# Mutating a minibinder against a WYL domain-containing protein

The target is a WYL domain-containing protein from Mesobacillus maritimus.

Target sequence: MQNILVRAIEQQQLVQIIYLDANQKITQRIVRPYEINEKHLKGFCFLRKQVRLFKLDDILAVSPLRQTNKRLG

Starting binder: EIDYKSLSEKELISILKELKRYQKQMNKLIFEAMKSMSKILKSQFKKLDELKKQGGDIKEIKKLEKRINRNMKNFIEFVIEVLKQQQ

In silico complex, binder last:
Amino acid sequence: MQNILVRAIEQQQLVQIIYLDANQKITQRIVRPYEINEKHLKGFCFLRKQVRLFKLDDILAVSPLRQTNKRLG
Amino acid sequence: EIDYKSLSEKELISILKELKRYQKQMNKLIFEAMKSMSKILKSQFKKLDELKKQGGDIKEIKKLEKRINRNMKNFIEFVIEVLKQQQ
Repeated sequence: MQNILVRAIEQQQLVQIIYLDANQKITQRIVRPYEINEKHLKGFCFLRKQVRLFKLDDILAVSPLRQTNKRLG
Repeated sequence: EIDYKSLSEKELISILKELKRYQKQMNKLIFEAMKSMSKILKSQFKKLDELKKQGGDIKEIKKLEKRINRNMKNFIEFVIEVLKQQQ
């Protein structure tokens, strides 16, 4: 799990996660990850349209999205 | 005639491969989520057993049981909802 997130941060790649929130709700989210430490992932959550901290222990699954928006820039 | 059948067959196979790839990716994500939830539940059941063996606080035991049940219920509902969207 952390290896996928570290690689996604380095490659500026989006990830799809299944996340268990504080209210025990389980949701699927698309996130642009920025930073990771021992306990949290910091990234832009497209569902909430804002930067959020995700507890690593509460991320149930993570998958990279292969679609790189091709851009010049 | 054989060219038409061959082309139609190739197109159908390509579509089925793409559908199978999408299904495989989603199934893989759900399977990983199931493994992670299983680890969470195993840890919670172990904690519950320890609390019961220590003669622990009944209030804490009931709270943990409620959390376990809610995690199981919410995860099952999530999986069902995701599978429903694939239809």

All structures and mutation effects here are computed, not measured by experiment.

## The contacts around target Ile18 and Leu60

The first binder mutant combines Leu29Lys, Ala33Arg, Ser36Pro and Ser43Ile, all in helix 1, and is predicted to be very harmful. In the parent, Leu29 and Ala33 rest against target Ile18, Ser36 hydrogen-bonds to the backbone of target Leu60, and Ser43 has no lasting contact. The mutant cannot be placed reliably on the target. Burying charges on a nonpolar patch and putting proline in a helix are both plausible causes.

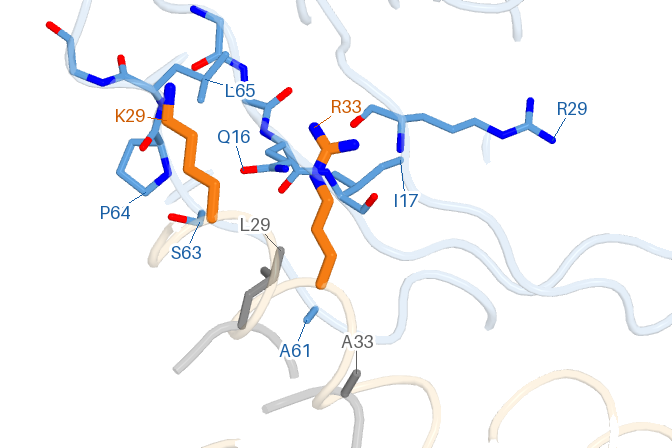
Ala33Arg and Leu29Lys overlaid on the parent's pose near target Gln16, Ile17 and Ala61, with old side chains gray, new ones orange and target residues blue. These views use one predicted model apiece and draw its polar contacts as dashes; the text goes by what most predictions agree on, which may be fewer bonds.

Ala33Glu with Phe75Trp also underperforms badly in silico. The parent's Ala33 touches target Ile18 and Leu60, while Phe75, on helix 2, covers target Ile26 and Leu60. No dependable binding mode emerges, but an acid and a larger ring may both fit poorly among these aliphatic side chains.

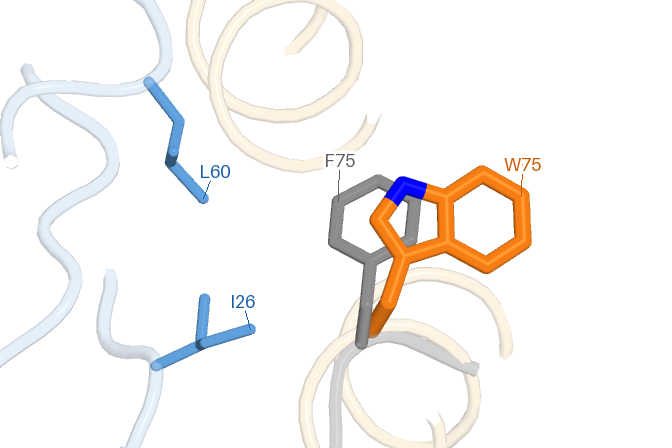
Phe75Trp overlaid on the parent's pose beside target Ile26 and Leu60.

The calculation strongly disfavors the combination of Glu32Gln, Ser36Asp, Met37Phe and Phe75His. All the original residues lie against or near target Leu60, and the mutant's placement is uncertain. Asp36 and His75 would make the surroundings of that leucine more polar, which may be the problem.

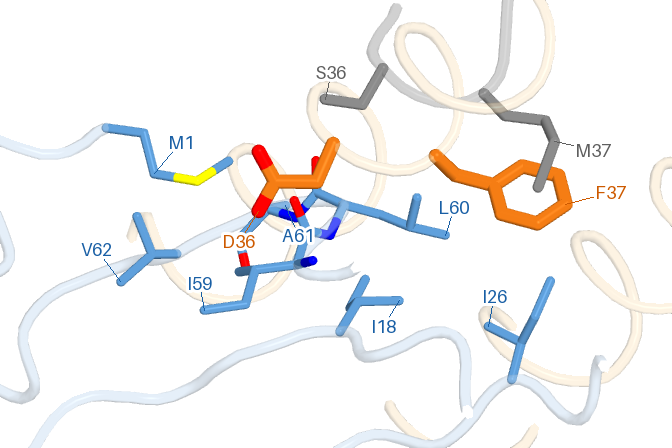
Ser36Asp and Met37Phe on the parent's pose, near target Ile18, Ile26 and Leu60.

## The polar rim and the length of helix 1

Met26Gln with Asn74Asp is predicted to be harmless but no improvement, so neither is kept. Where Met26 only grazes target Gln16 and Gln28, Gln26 hydrogen-bonds to both. Meanwhile, position 74 trades its bond to the backbone of target Gln24 for contact with target Ile26, and binder Arg67 and Asn71 lose their bonds to that glutamine. A gain on one helix may cancel a loss on the other.

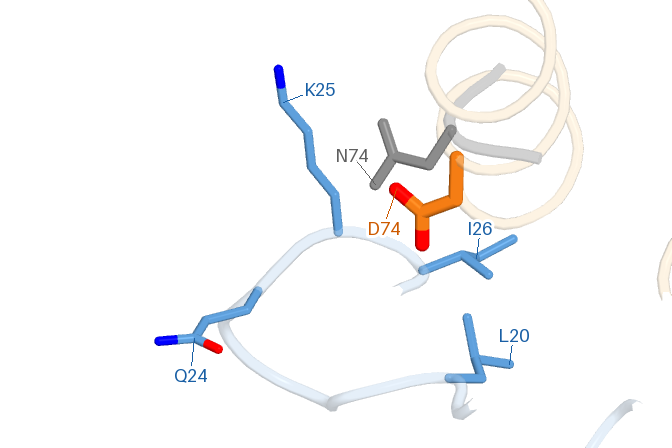
Asn74Asp beside target Gln24, Lys25 and Ile26.

Lys24Arg with Ser36Gly outperforms the parent in silico and replaces it. Binder position 24 makes no persistent contact either way. Gly36 gives up serine's bond to target Leu60 and only brushes that residue, while binder Glu32 settles against target Ala61 and Phe78 loses touch with target Gln28. Removing the side chain may let the helix sit more comfortably, although neither mutation is tested alone.

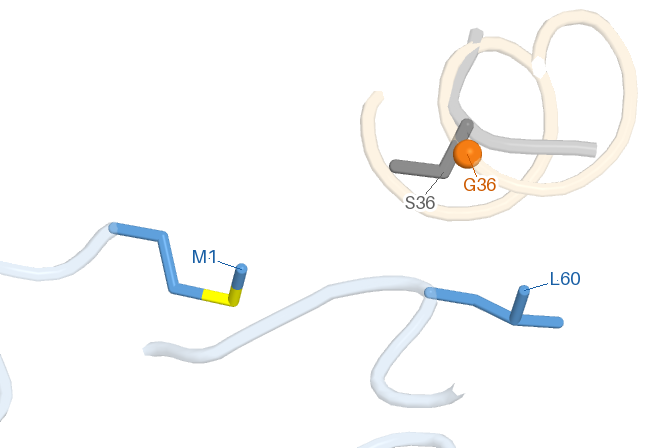
Ser36Gly near target Met1 and Leu60.

Pairing Met26Gln with Lys28Met gives a predicted gain, and both are carried forward. Gln26 hydrogen-bonds to target Gln28, where methionine has no stable contact, and binder position 28 stays out of the interface. An amide can both donate and accept hydrogen bonds, which suits this polar rim, and this time Asn74 is intact. Met28 could still contribute indirectly.

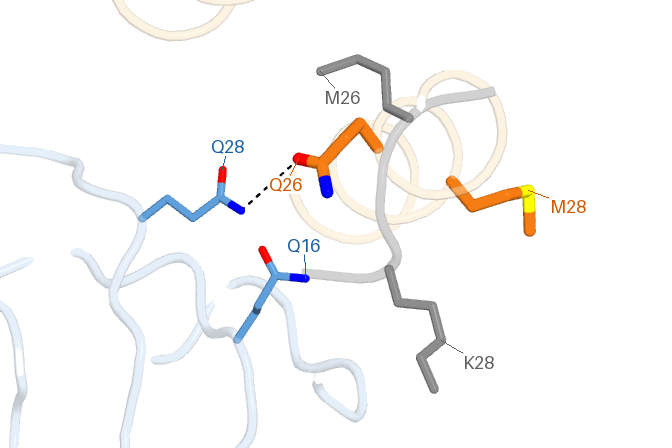
Met26Gln and Lys28Met with target Gln16 and Gln28, the old binder overlaid on the new pose.

Together, Ile15Tyr, Glu32Ala, Lys39Arg and Ile40Leu are predicted to be helpful, making this mutant the parent. Unlike the lysine, Arg39 engages the target, hydrogen-bonding to the backbone of Asp57 and Ile59. Its branched guanidinium group is well suited to bridging carbonyls. Leu40 turns a glancing contact with target Leu20 into real packing, Ala32 loosens the contact with target Ala61, and Tyr15 finds no partner. Positions 39 and 40 are the likeliest contributors, though neither is isolated.

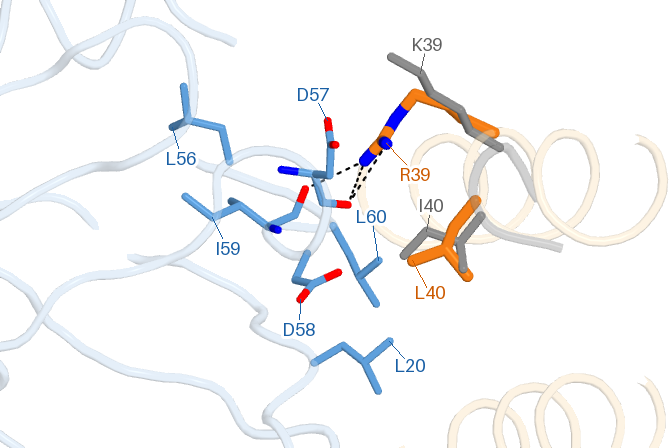
Ile40Leu and Lys39Arg near target Leu20, Asp57 and Ile59.

## The strand surface and its surroundings

A large predicted loss follows from Gln25Asn, Arg39Lys, Arg70Gln and Phe78His. Asn25 gains a hydrogen bond to target Ser63, but Lys39 drops the backbone bonds and Gln70 lacks arginine's bond to target Gln24. Phe78 spans target Ile18, Ile26 and Thr27, whereas the smaller, more polar histidine reaches only Ile26. The new bond apparently cannot make up for all this.

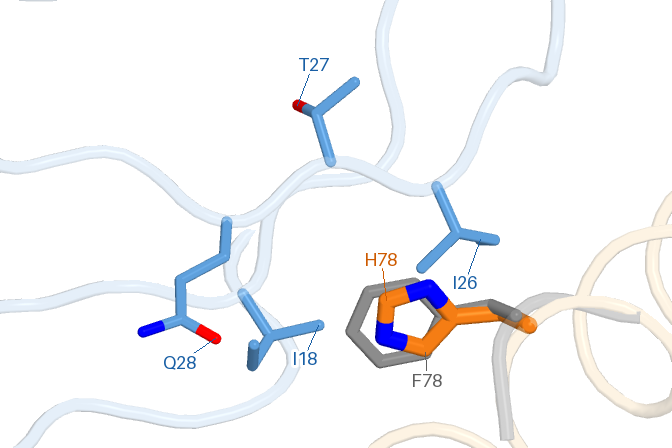
Phe78His by target Ile18, Ile26, Thr27 and Gln28.

Phe45Tyr with Val79Leu is neutral in the calculation, and the parent stays. Neither binder position holds a target contact before or after, which fits the tolerance of these conservative swaps.

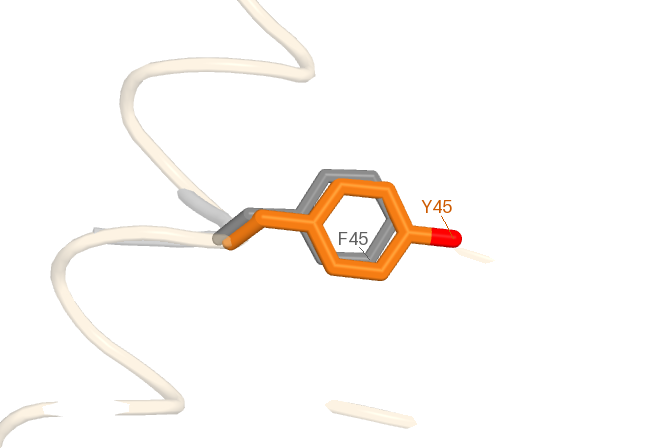
Phe45Tyr, with no target residue close enough to draw.

The Leu29Phe and Phe78Leu mutant is predicted to bind more weakly. Phe29 reaches further, adding target Ile17 and Ser63, but leaves target Gln28, and Leu78 lets go of target Ile26. Binder Gln26 also loses its bond to target Gln28, and Ala33 and Met37 come away from target Ile18 and Leu60, respectively. Shifting bulk from one helix to the other seems to disturb the neighboring contacts.

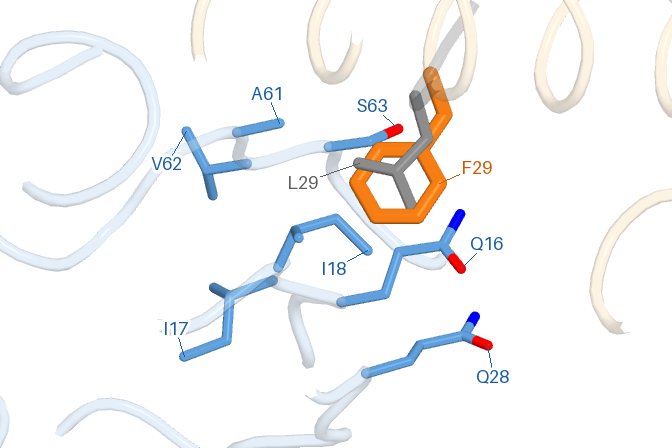
Leu29Phe among target Gln16, Ile18, Ala61 and Ser63.

Combining Gln26Leu with the reversions Tyr15Ile, Ala32Glu and Leu40Ile is disfavored by the calculation. Leu26 cannot make glutamine's side-chain bonds to target Gln16 and Gln28, and Ile40 leans on target Leu60 instead of Leu20. Contacts at binder positions 15 and 32 are unchanged, so suspicion falls on 26 and 40.

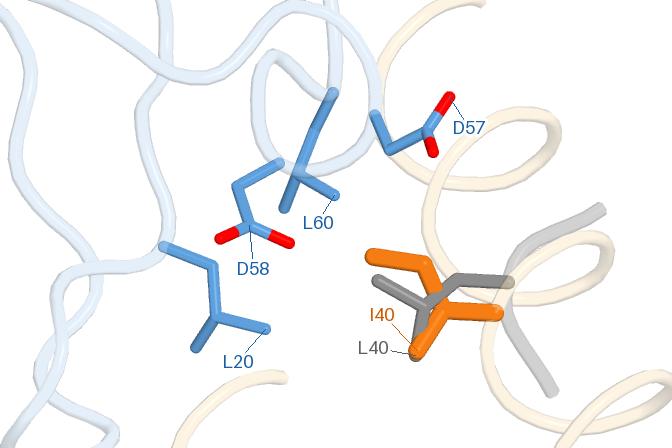
Leu40Ile near target Leu20, Asp57 and Leu60.

Ala33Phe with Asn71Tyr is predicted to be very harmful. Phe33 adds contact with target Ile26 and Leu60, while Tyr71 replaces a hydrogen bond to target Gln24 with packing against that residue and Leu20. Elsewhere, binder Arg39 and Arg67 lose their hydrogen bonds. The rings may prop the partners apart, gaining local contact at the expense of the overall fit.

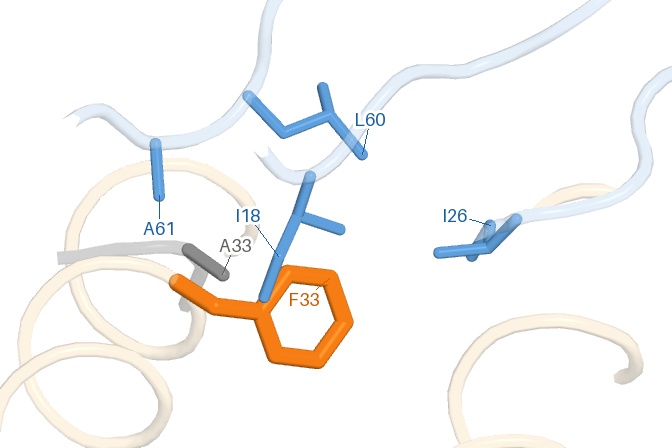
Ala33Phe against target Ile18, Ile26, Leu60 and Ala61.

Glu9Lys with Glu11Gln makes no appreciable difference in silico and is not retained. Both sit early in helix 1 and form no stable target contact in either version, so the charge there seems to matter little.

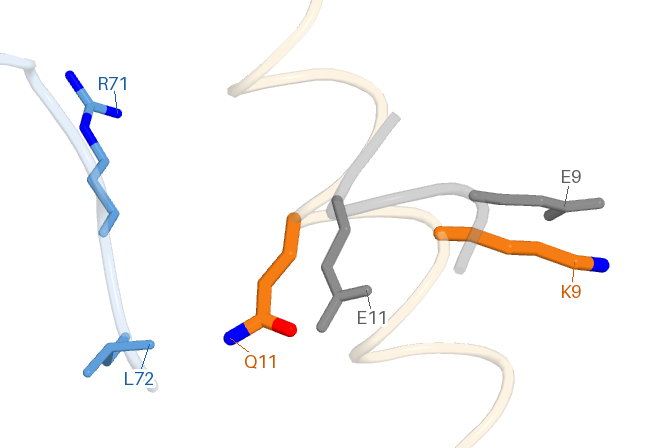
Glu9Lys and Glu11Gln with target Arg71 and Leu72, the old binder overlaid on the new pose.

The mutant carrying Leu29Val, Ala33His, Gly36Lys and Asn74Phe underperforms severely in silico. It has no trustworthy pose, leaving only the parent's contacts as a guide. Valine shortens the reach toward target Ile18 and Val62, histidine and lysine may crowd target Ile18 and Leu60, and phenylalanine cannot reproduce asparagine's bond to the backbone of target Gln24.

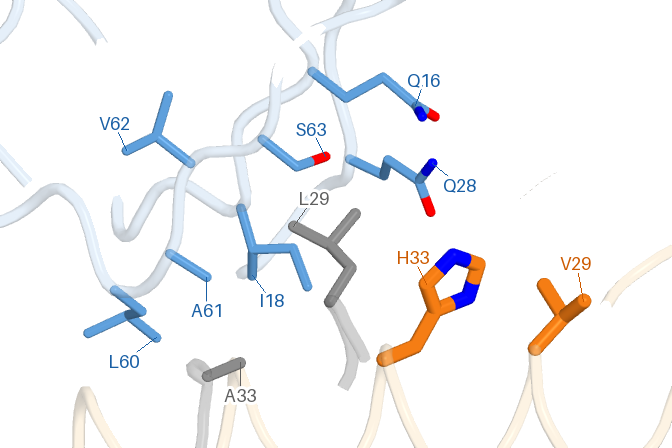
Leu29Val and Ala33His on the parent's pose near target Ile18, Leu60 and Val62.

## The target's Gln16, Gln24 and Gln28

Gln26Val, Ile30Val, Arg67Glu and Phe75His together produce a large predicted loss. In the parent, Gln26 bonds to target Gln16 and Gln28, Ile30 skims target Ile18, Arg67 lies against target Gln24, and Phe75 covers target Ile26 and Leu60. Both polar and hydrophobic contacts probably suffer, but the modelled complex is too uncertain to show which.

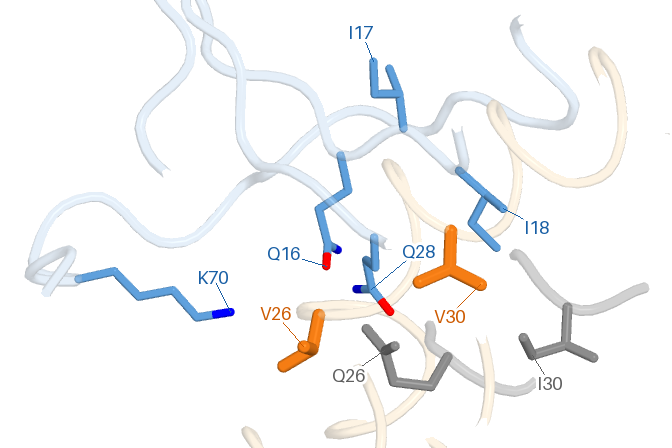
Gln26Val and Ile30Val on the parent's pose near target Gln16, Ile18 and Gln28.

With Glu18Asp, Gln26Ser, Arg70Ala and Phe78Tyr, the binder is predicted to bind much more weakly. Ser26 appears too short to reach target Gln16 and Gln28, and the hydrogen bonds from binder positions 67, 70 and 71 to target Gln24 disappear. Tyr78 keeps target Ile18 and Ile26 but loses Thr27, while binder position 18 remains unengaged. A new salt bridge from Arg39 to target Asp57 does not rescue the mutant.

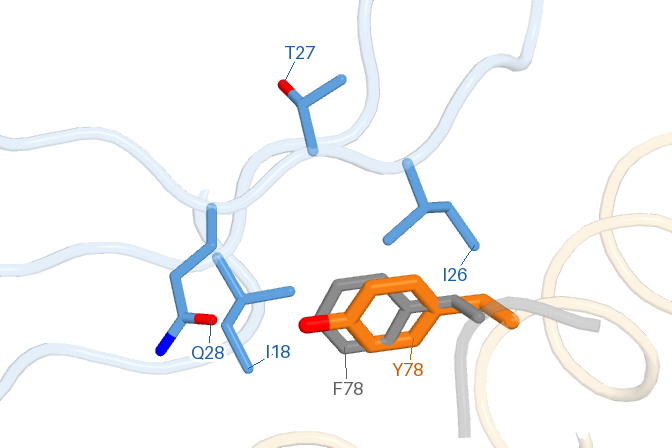
Phe78Tyr beside target Ile18, Ile26 and Thr27.

## The stretch from target Asp57 to Val62

Leu40Met with Arg70Tyr is predicted to be harmful. Met40 touches target Leu60 as well as Leu20, but neighboring Arg39 loses its bonds to the target backbone. Tyr70 stays against target Gln24 without arginine's hydrogen bond, and binder Arg21 ends up near the like-charged target Arg66. These polar costs seem to outweigh the extra packing.

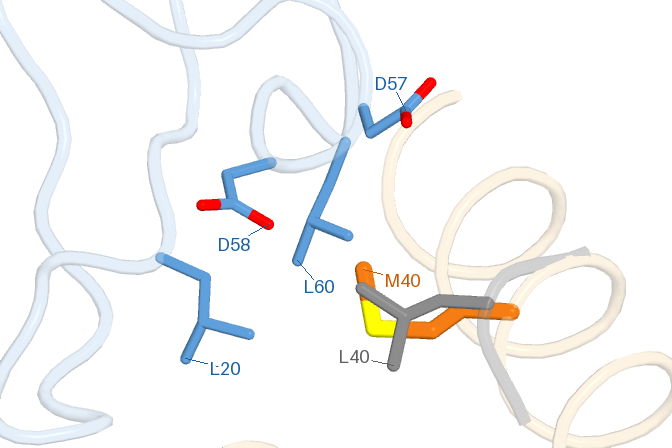
Leu40Met near target Leu20, Asp57 and Leu60.

Leu29Gln with Ala32Phe is heavily disfavored by the calculation. The parent's Leu29 nestles among target Gln16, Ile18, Gln28, Ala61 and Val62, and Ala32 just brushes target Leu60 and Ala61. With no convincing pose for the mutant, lost hydrophobic burial at 29 and crowding at 32 remain guesses.

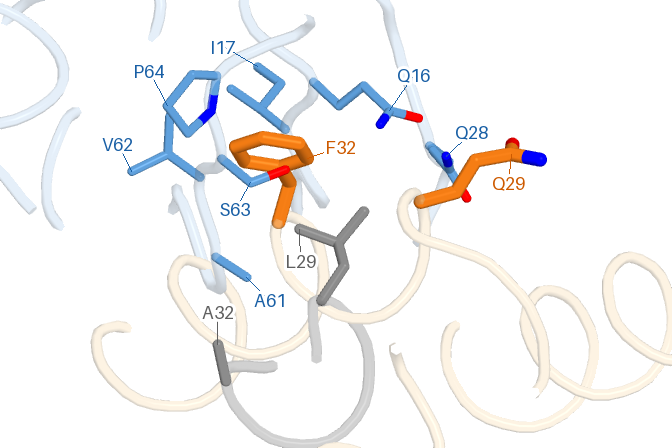
Leu29Gln and Ala32Phe on the parent's pose near target Gln16, Ala61 and Val62.

Arg39Glu with Phe75Met underperforms the parent by a wide margin in silico. Glutamate cannot donate arginine's hydrogen bonds to the backbone of target Asp57 and Ile59, and the nearby aspartates may repel it. Met75 holds target Ile26 but not Leu60. The binder shifts as well, with Leu29 leaving target Gln28 and Phe78 leaving target Thr27.

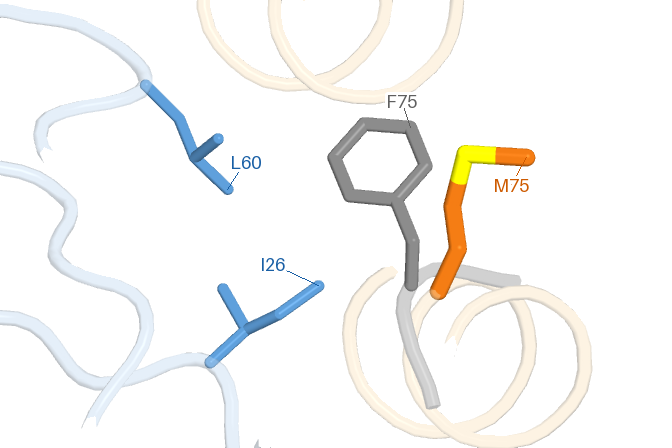
Phe75Met beside target Ile26 and Leu60.

## The interface as a whole

The best design carries Ile15Tyr, Lys24Arg, Met26Gln, Lys28Met, Glu32Ala, Ser36Gly, Lys39Arg and Ile40Leu. It far outperforms the starting binder in silico, and its interface is modelled with confidence.

Final binder: EIDYKSLSEKELISYLKELKRYQRQQNMLIFAAMKGMSRLLKSQFKKLDELKKQGGDIKEIKKLEKRINRNMKNFIEFVIEVLKQQQ

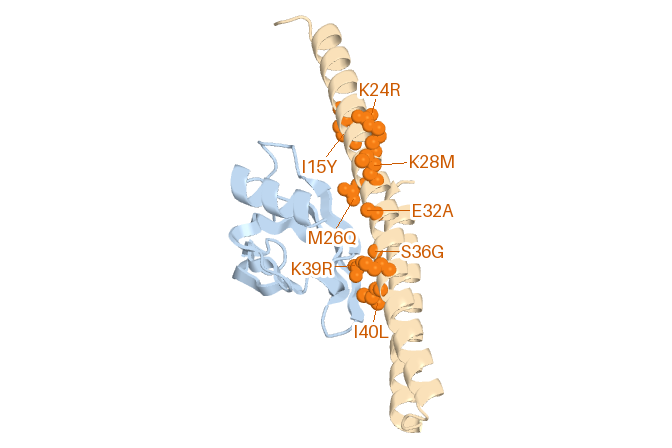
The final complex, with the target pale blue, the binder pale orange and side chains that differ from the start as orange spheres.

The predictions favor a closely fitted hydrophobic center over target Ile18, Leu20, Ile26 and Leu60, supplied by binder Leu29, Met37, Leu40, Phe75 and Phe78. Where helix 1 passes the target's strands, they favor small residues: Ala32, Ala33 and Gly36.

Around that center, they favor hydrogen-bonding groups with enough reach. Binder Gln26 meets target Gln16 and Gln28, Arg39 grips the backbone of target Asp57 and Ile59, and binder Arg67 (through its backbone), Arg70, Asn71 and Asn74 surround target Gln24.

The calculations disfavor mutants that put charge or bulk at binder positions 33 and 36, replace Leu29 or either interface phenylalanine, or trade rim hydrogen bonds for more packing. The substitutions tried at 9, 11, 45 and 79 appear neutral. Because every mutant changes several residues, each single-position preference is an inference from combinations.